# Side chain replacements in a minibinder against PurS

The target is bacterial PurS, a subunit of phosphoribosylformylglycinamidine synthase, an enzyme of purine biosynthesis.

Target sequence: MLLAKIHVTLKPGVLDPQGEAVGKGLKAMGYGGVAAVRVGKYLEIMLNLDDREEAGRLVEEMCRRLLANPVIEEYRYSLEDVAGVSTEGPLMRDATKASQR

Starting binder, 75 residues: SRAGREAELRRRAEELERRFEEILRRFPPGSPLAAFAREQFEGFKRHFPLRSEEEKEALLAHVREMLDDLEEIVQ

In silico complex, binder last:
Amino acid sequence: MLLAKIHVTLKPGVLDPQGEAVGKGLKAMGYGGVAAVRVGKYLEIMLNLDDREEAGRLVEEMCRRLLANPVIEEYRYSLEDVAGVSTEGPLMRDATKASQR
Amino acid sequence: SRAGREAELRRRAEELERRFEEILRRFPPGSPLAAFAREQFEGFKRHFPLRSEEEKEALLAHVREMLDDLEEIVQ
Repeated sequence: MLLAKIHVTLKPGVLDPQGEAVGKGLKAMGYGGVAAVRVGKYLEIMLNLDDREEAGRLVEEMCRRLLANPVIEEYRYSLEDVAGVSTEGPLMRDATKASQR
Repeated sequence: SRAGREAELRRRAEELERRFEEILRRFPPGSPLAAFAREQFEGFKRHFPLRSEEEKEALLAHVREMLDDLEEIVQ
């Protein structure tokens, strides 16, 4: 089982109206030293498979189709091996990884 | 023309918003996926007016594909 940790942030140079609004709010609260705020998303996705190359392809596809808007956002992710759920789900892939478990 | 293209881009964005709302009504009330999709769509709405015409075209194309995927899910 693999845990995907995904960060989605605006591309450099893309204005962030939400960040600007939050920054103004922080300054109104007395944090005058705040120079800028950028807002992003963090997601953790548990994947019921062991093939890191396949997991990477799936994460890339999920980011492009739903989790990010590739015109204005970029994403970065990592994959971690986790102590697996012992019960195999429909996505568990041990046919190609039998020697690796 | 440039003025005609800008008006067309706005019209298409408005059509996508109407379609988005129709799709979301087909999700169960309180659906976490619908809530996530709305957050994505609000991001599109915030950024769309700020982009060049070429970037607006790309945003419209991307959002249309996202709506196609969401509509498939609710079938």

The site on the target includes helical Arg64 to Leu67, the loop from Ala68 to Ile72, strand residues Lys41 and Leu43, and a patch around Leu15 and Pro17. The binder faces it with helices 2 and 3.

All structures and binding outcomes here are computer predictions, not measurements. Each mutant carries replacements in the binder and is compared with the baseline, the best design up to that point.

## Phe36 to Ile, Leu59 to Phe, Met66 to Asp

What happens when three nonpolar interface residues change together?

Result: The modelled interaction gets much weaker. In the baseline, Phe36 rests against target Leu43, Leu66 and Leu67, Leu59 against target Val71, and Met66 against target Leu66. The mutant cannot be placed reliably. Losing the ring at 36 and putting a charge beside a leucine are both plausible causes.

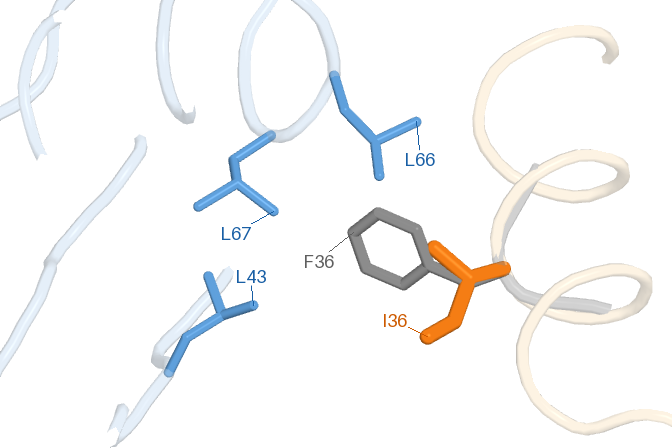
Phe36 to Ile overlaid on the baseline pose, with the old side chain gray, the new one orange, and target Leu43, Leu66 and Leu67 blue. Here and below, any dashes link polar atoms that lie close in one sampled model; some don't hold up in repeat predictions, and the text doesn't count them.

## Leu50 to Ala, Val63 to Met, Glu65 to Asp, Asp69 to Asn

How does a smaller residue at 50 fare alongside changes to helix 3?

Result: A far weaker modelled interaction follows, with no dependable binding geometry. Neutral asparagine cannot keep Asp69's salt bridge to target Arg65, and alanine probably loses Leu50's contact with target Pro17. Either could contribute, while binder Val63 and Glu65 have little or no contact to lose.

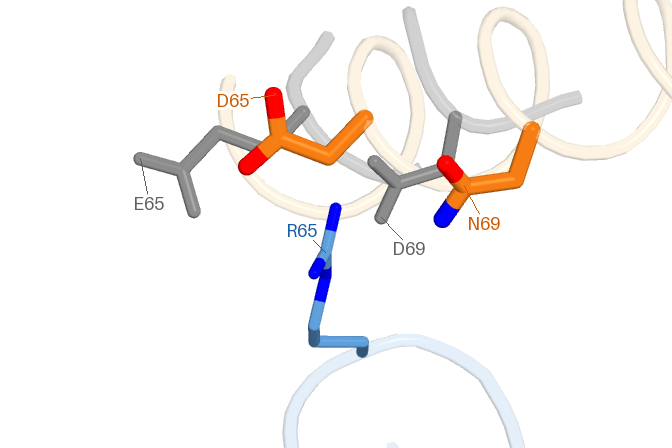
Asp69 to Asn and Glu65 to Asp, with target Arg65.

## Ala58 to Phe, His62 to Thr

What comes of adding one ring and removing another?

Result: The modelled interaction weakens sharply, and the binder's position becomes uncertain. Baseline His62 hydrogen-bonds to target Asn69 and the backbone of target Arg64 and Ala68, while lying against target Pro70. Threonine is probably too short for this, and phenylalanine may crowd target Val71 where Ala58 fits.

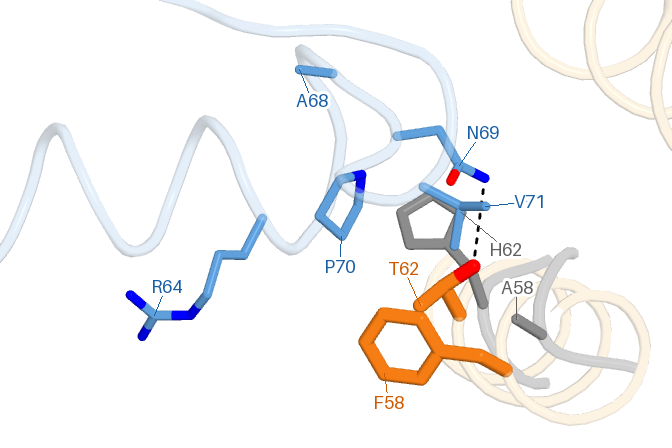
His62 to Thr and Ala58 to Phe, with target Arg64, Ala68, Asn69, Pro70 and Val71.

## Gly43 to Ser, Arg46 to Phe, Glu55 to Asp, Leu67 to Ile

What does trading a charge for a ring do amid three subtler replacements?

Result: The modelled interaction gets stronger, and all four replacements enter the baseline. Arg46 only grazes target Pro17 and Gln18, whereas Phe46 settles against target Leu15 and Pro17, a nonpolar surface that plausibly suits a ring. Asp55 engages target Val71 more fully, Ser43 brushes target Ile72, and Ile67 makes no lasting contact. The gain comes despite lost packing at binder His47, Leu50 and Ala58.

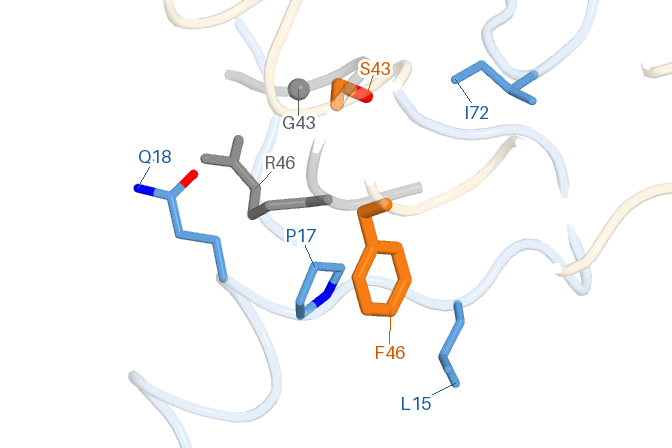
Arg46 to Phe and Gly43 to Ser, with target Leu15, Pro17, Gln18 and Ile72.

## Phe46 to Arg, Glu53 to Ile, Asp55 to Glu

What if positions 46 and 55 revert while 53 turns nonpolar?

Result: This weakens the modelled interaction. Arg46 hydrogen-bonds to target Gln18 but gives up the ring's packing, Glu55 only skims target Val71, and position 53 stays off the interface. Binder His47, Leu50 and Ala58 recover their packing, apparently without making up the difference.

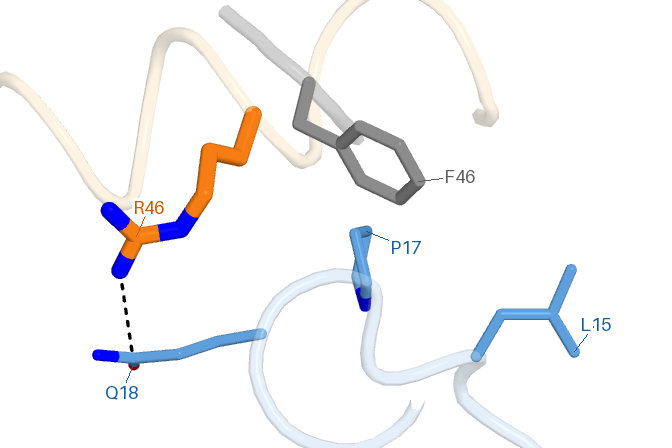
Phe46 to Arg, with target Leu15, Pro17 and Gln18.

## Ala35 to Gly, Ser43 to Gly, Phe46 to Arg

How does arginine at 46 fare with two glycines in its helix?

Result: Again the modelled interaction is weaker. Arg46 meets target Pro17 and hydrogen-bonds to target Gln18, but misses target Leu15. Both mutants that restore arginine lose ground, suggesting that the patch prefers phenylalanine, though the glycines may also loosen helix 2.

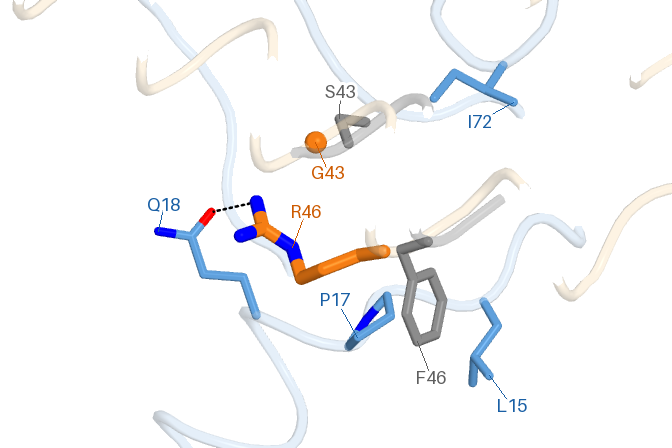
Phe46 to Arg and Ser43 to Gly, with target Leu15, Pro17, Gln18 and Ile72.

## Glu15 to Ala, Leu24 to Met

What is the effect of two replacements in helix 1?

Result: The modelled interaction is essentially unchanged, and the baseline stays. Neither position keeps contact with the target before or after, which fits the outcome.

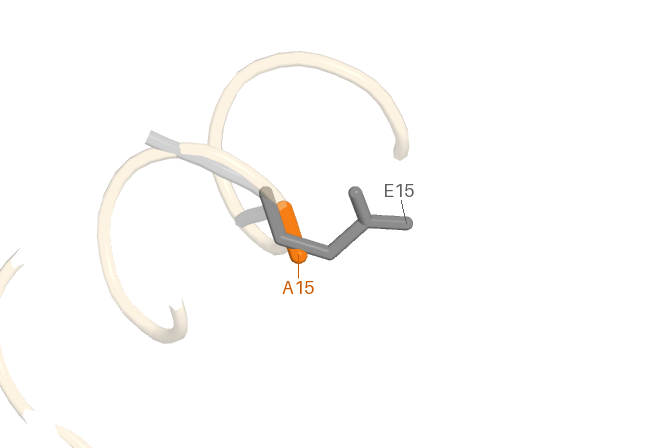
Glu15 to Ala, with no target residue near enough to draw.

## Phe36 to Tyr, Gln40 to Asp, Phe46 to His, Ala58 to Ile

What follows from a more polar helix 2 and more bulk at 58?

Result: The modelled interaction becomes far weaker, leaving no trustworthy arrangement. Both baseline phenylalanines cover largely nonpolar surfaces, where polar rings may be costly to bury. Gln40 hydrogen-bonds to target Lys41 and the backbone of target Leu66, and the shorter aspartate may not bridge them.

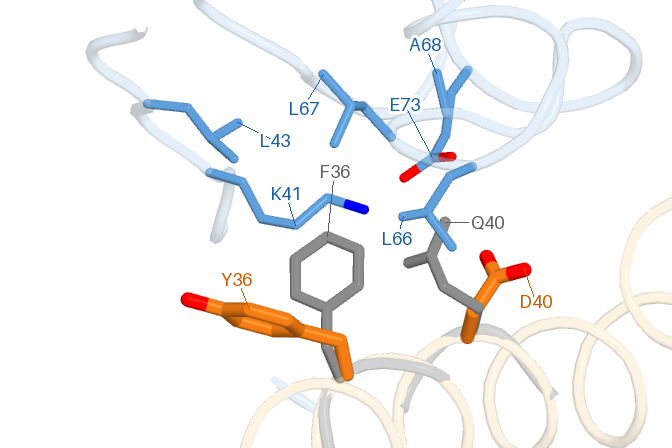
Phe36 to Tyr and Gln40 to Asp overlaid on the baseline pose, with target Lys41, Leu43, Leu66 and Leu67.

## Gln40 to Ser, Asp55 to Gly, Leu59 to Met, Glu65 to Asp

How do three smaller residues and a methionine compare with the baseline?

Result: The modelled interaction holds about level, so none is kept. Ser40 loses the glutamine's hydrogen bonds, and Gly55 hardly reaches target Val71. Met59, however, covers target Val71 and Ile72, and binder Arg51 also meets that isoleucine. The new packing may offset the losses, or those hydrogen bonds may contribute little.

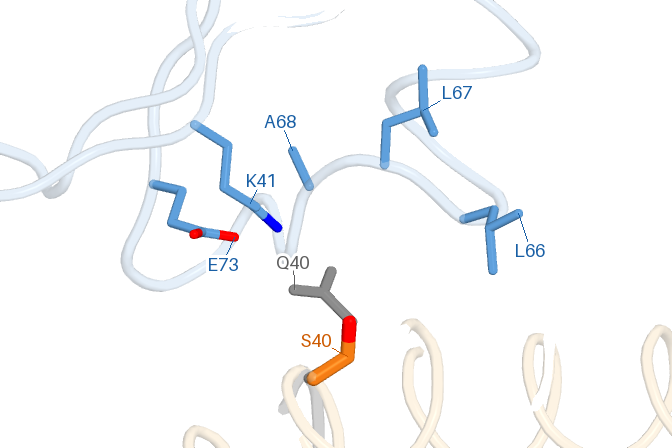
Gln40 to Ser, with target Lys41, Leu66 and Leu67.

## Pro32 to Gly, Ile73 to Val

What happens with smaller residues at 32 and 73?

Result: A stronger modelled interaction makes this mutant the baseline. Neither position holds a target contact, but binder Leu33 now lies against target Leu66. Removing the rigid proline may let its neighbor settle there, although the two replacements are not tested separately.

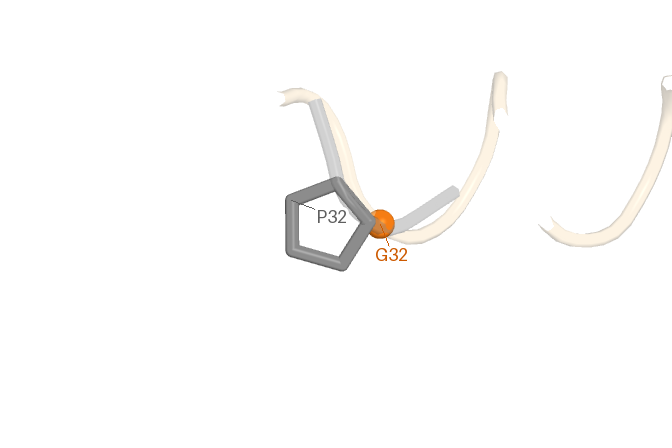
Pro32 to Gly, with no target residue within drawing range.

## Gln40 to Met, Asp55 to Val, Leu59 to Ser, His62 to Tyr

How does the interface respond to new chemistry at four contact positions?

Result: The modelled interaction loses much of its strength. Tyr62 hydrogen-bonds to the target backbone at Leu66, in place of histidine's bonds at target Arg64 and Ala68. Ser59 scarcely reaches target Val71, though Val55 still does, and Met40 trades hydrogen bonds for packing against target Ala68 and Asn69. Since serine at 40 is tolerated in an earlier mutant, positions 59 and 62 are the likelier causes.

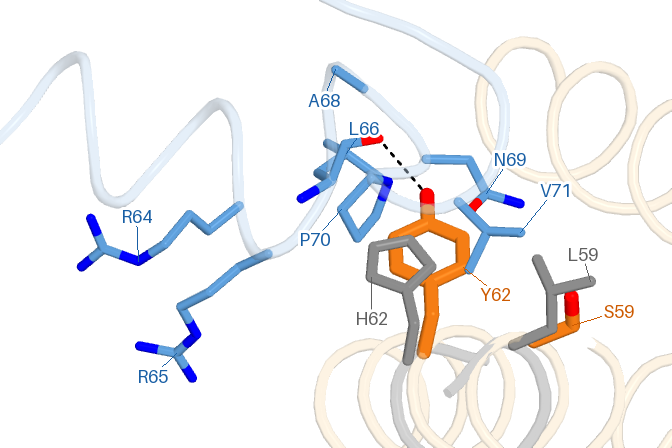
His62 to Tyr and Leu59 to Ser, with target Arg64, Leu66, Ala68 and Val71.

## Leu24 to Val, Asp55 to Glu, Val63 to Ile

What do three conservative replacements do?

Result: Little changes in the modelled interaction, and the baseline is retained. Glu55 leans on target Val71 as aspartate does, suggesting that either length fits. The other two positions make no sustained contact.

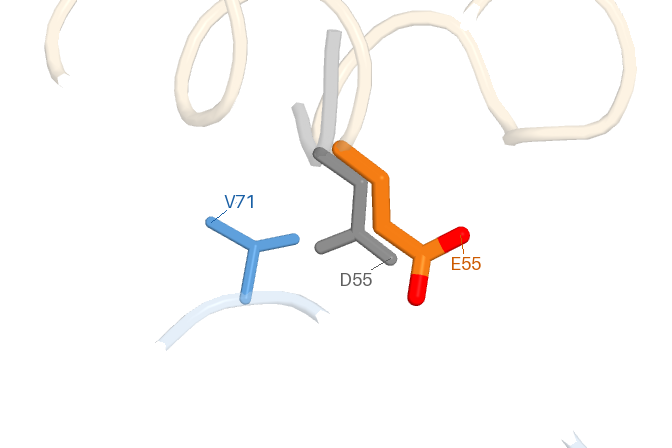
Asp55 to Glu, with target Val71.

## His47 to Phe, Leu59 to Ile, His62 to Tyr

What if both histidines become larger rings and residue 59 changes shape?

Result: The modelled interaction is much weaker. Phe47 contacts target Leu10, Val14 and Ile72 but loses the hydrogen bond to the backbone of target Leu15. Tyr62 again switches backbone partners, and binder Leu33 leaves target Leu66. Ile59 still meets target Val71, so suspicion falls mainly on the histidine replacements.

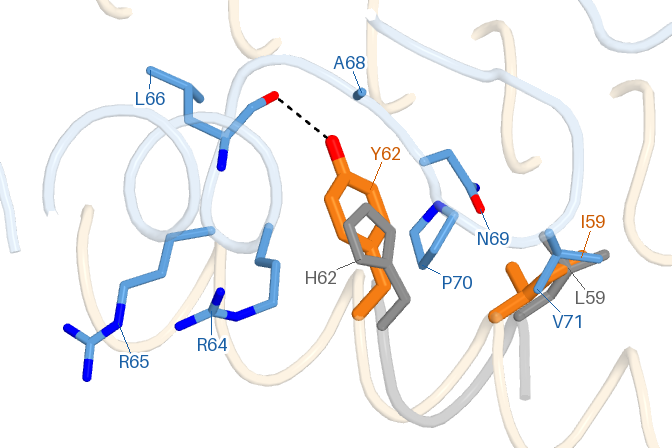
His62 to Tyr and Leu59 to Ile, with target Arg64, Leu66, Ala68 and Val71.

## Gln40 to Arg, His47 to Arg, Leu50 to Val, Leu59 to Ile

How do two arginines and two beta-branched residues fare?

Result: They weaken the modelled interaction greatly, and no reliable placement emerges. Arginine at 40 would bring positive charge toward target Lys41, the glutamine's partner. At 47 it may fit poorly where histidine meets target Leu15 and Ile72. Both explanations are inferred from the baseline's contacts.

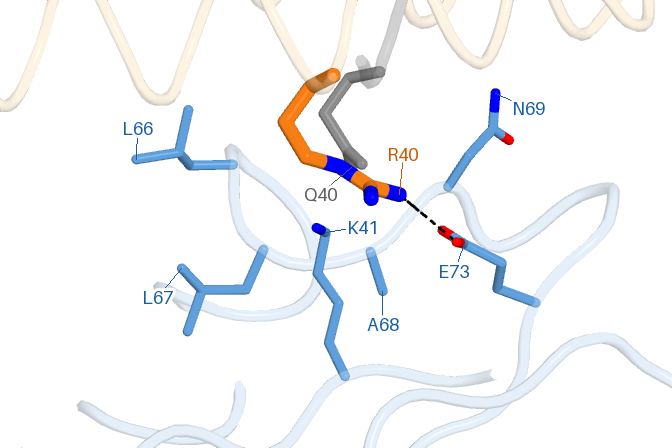
Gln40 to Arg, with target Lys41, Leu66 and Glu73.

## Phe36 to Tyr, Gln40 to Glu, Leu59 to Trp, Asp69 to Glu

What comes of two bulky aromatics and two glutamates?

Result: The modelled interaction gets far weaker, with the mutant's position unresolved. Glutamates could in principle pair with target Lys41 and Arg65. Tyrosine, though, brings a hydroxyl toward target Leu66 and Leu67, and tryptophan may be too large for leucine's place on target Val71.

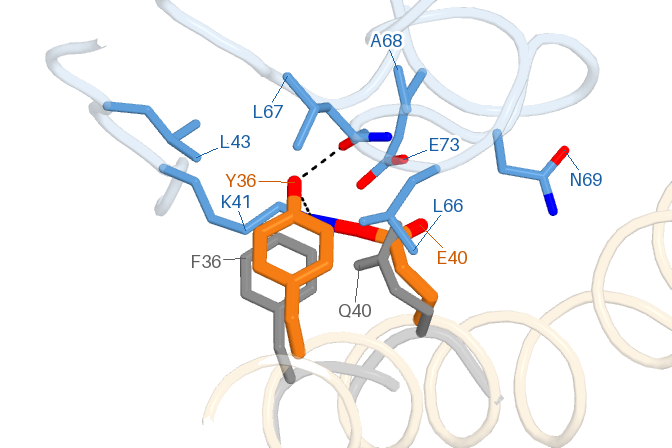
Phe36 to Tyr and Gln40 to Glu, with target Lys41, Leu43, Leu66 and Leu67.

## Leu33 to Val, Phe46 to Ala, Leu50 to Gln

What does reducing the nonpolar bulk of helix 2 do?

Result: The modelled interaction weakens substantially. Val33 only brushes target Leu66, Ala46 loses target Leu15 and nearly loses target Pro17, and Gln50 gives up a faint contact with target Leu15. Less buried nonpolar surface is the likely reason.

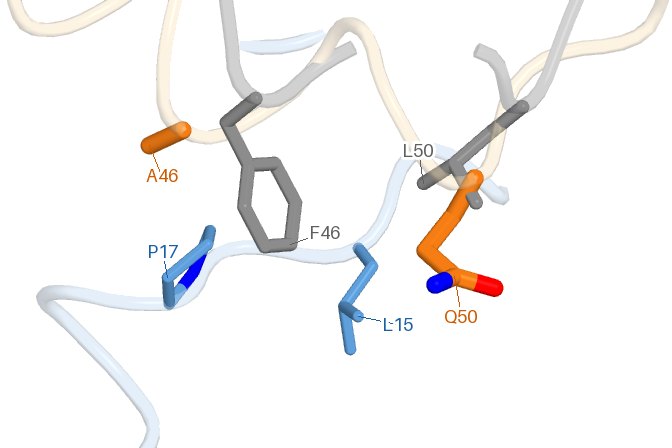
Phe46 to Ala and Leu50 to Gln, with target Leu15 and Pro17.

## Glu6 to Leu, Glu39 to Gly, Glu65 to Gly

What happens when three glutamates become uncharged residues?

Result: The modelled interaction strengthens, and all three replacements join the baseline. None of these positions holds a steady contact before or after, so the contacts do not explain the gain.

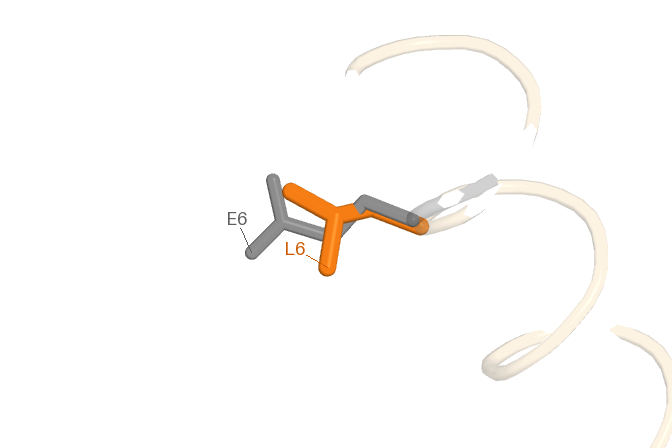
Glu6 to Leu, with no target residue close enough to show.

## Phe36 to Asn, Leu50 to Ile

How does an amide at 36 fare with isoleucine at 50?

Result: The modelled interaction is far weaker, and the binder has no well-defined placement. Baseline Phe36 lies against target Lys41, Leu43, Leu66 and Leu67, whereas Leu50 only grazes target Leu15. A small polar residue in that leucine cluster is therefore the more probable cause.

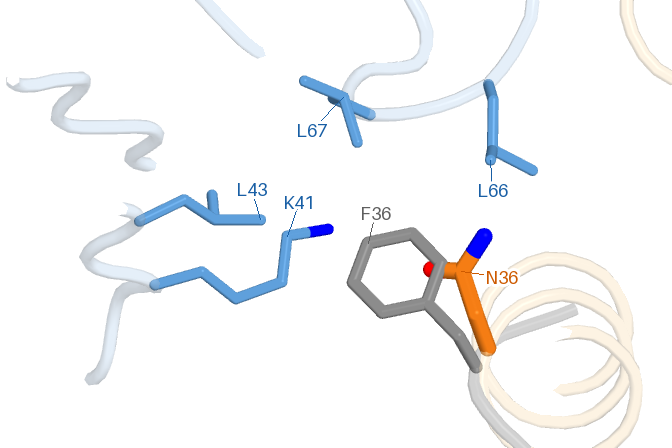
Phe36 to Asn overlaid on the baseline pose, with target Lys41, Leu43, Leu66 and Leu67.

## The resulting design

The best design has a far stronger modelled interaction than the start. It carries Glu6 to Leu, Pro32 to Gly, Glu39 to Gly, Gly43 to Ser, Arg46 to Phe, Glu55 to Asp, Glu65 to Gly, Leu67 to Ile and Ile73 to Val.

Final sequence: SRAGRLAELRRRAEELERRFEEILRRFPPGSGLAAFARGQFESFKFHFPLRSEEDKEALLAHVRGMIDDLEEVVQ

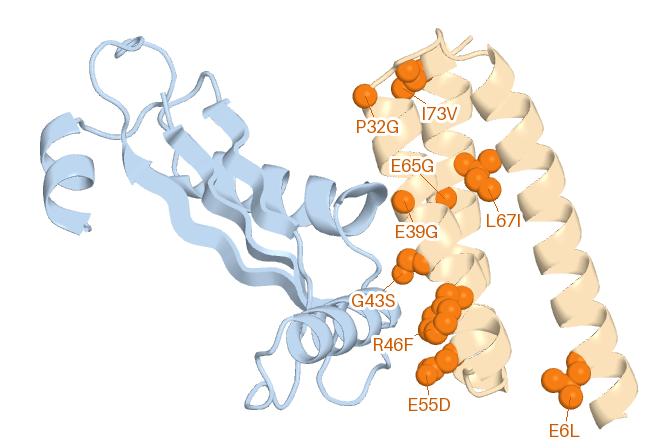
The final complex, with the target pale blue, the binder pale orange and side chains that differ from the start as orange spheres.

## What does PurS want from a binder?

The predictions favor nonpolar cover for three patches. Binder Phe36, supported by Leu33 and Met66, covers the leucine cluster around target Leu66. Binder Phe46 covers target Leu15 and Pro17, and leucine or methionine at binder position 59 covers target Val71.

Among polar contacts, they favor keeping binder His62 against the backbone of target Arg64 and Ala68, and binder Asp69 opposite target Arg65. Binder His47 stays beside target Ile72. Position 40 appears to accept glutamine or serine, and position 55 is fairly permissive.

The predictions argue against smaller or more polar residues at binder positions 36 and 46, charges at 40 or 66, large rings at 59, and replacing His62. Because every mutant combines replacements, each of these preferences remains an inference.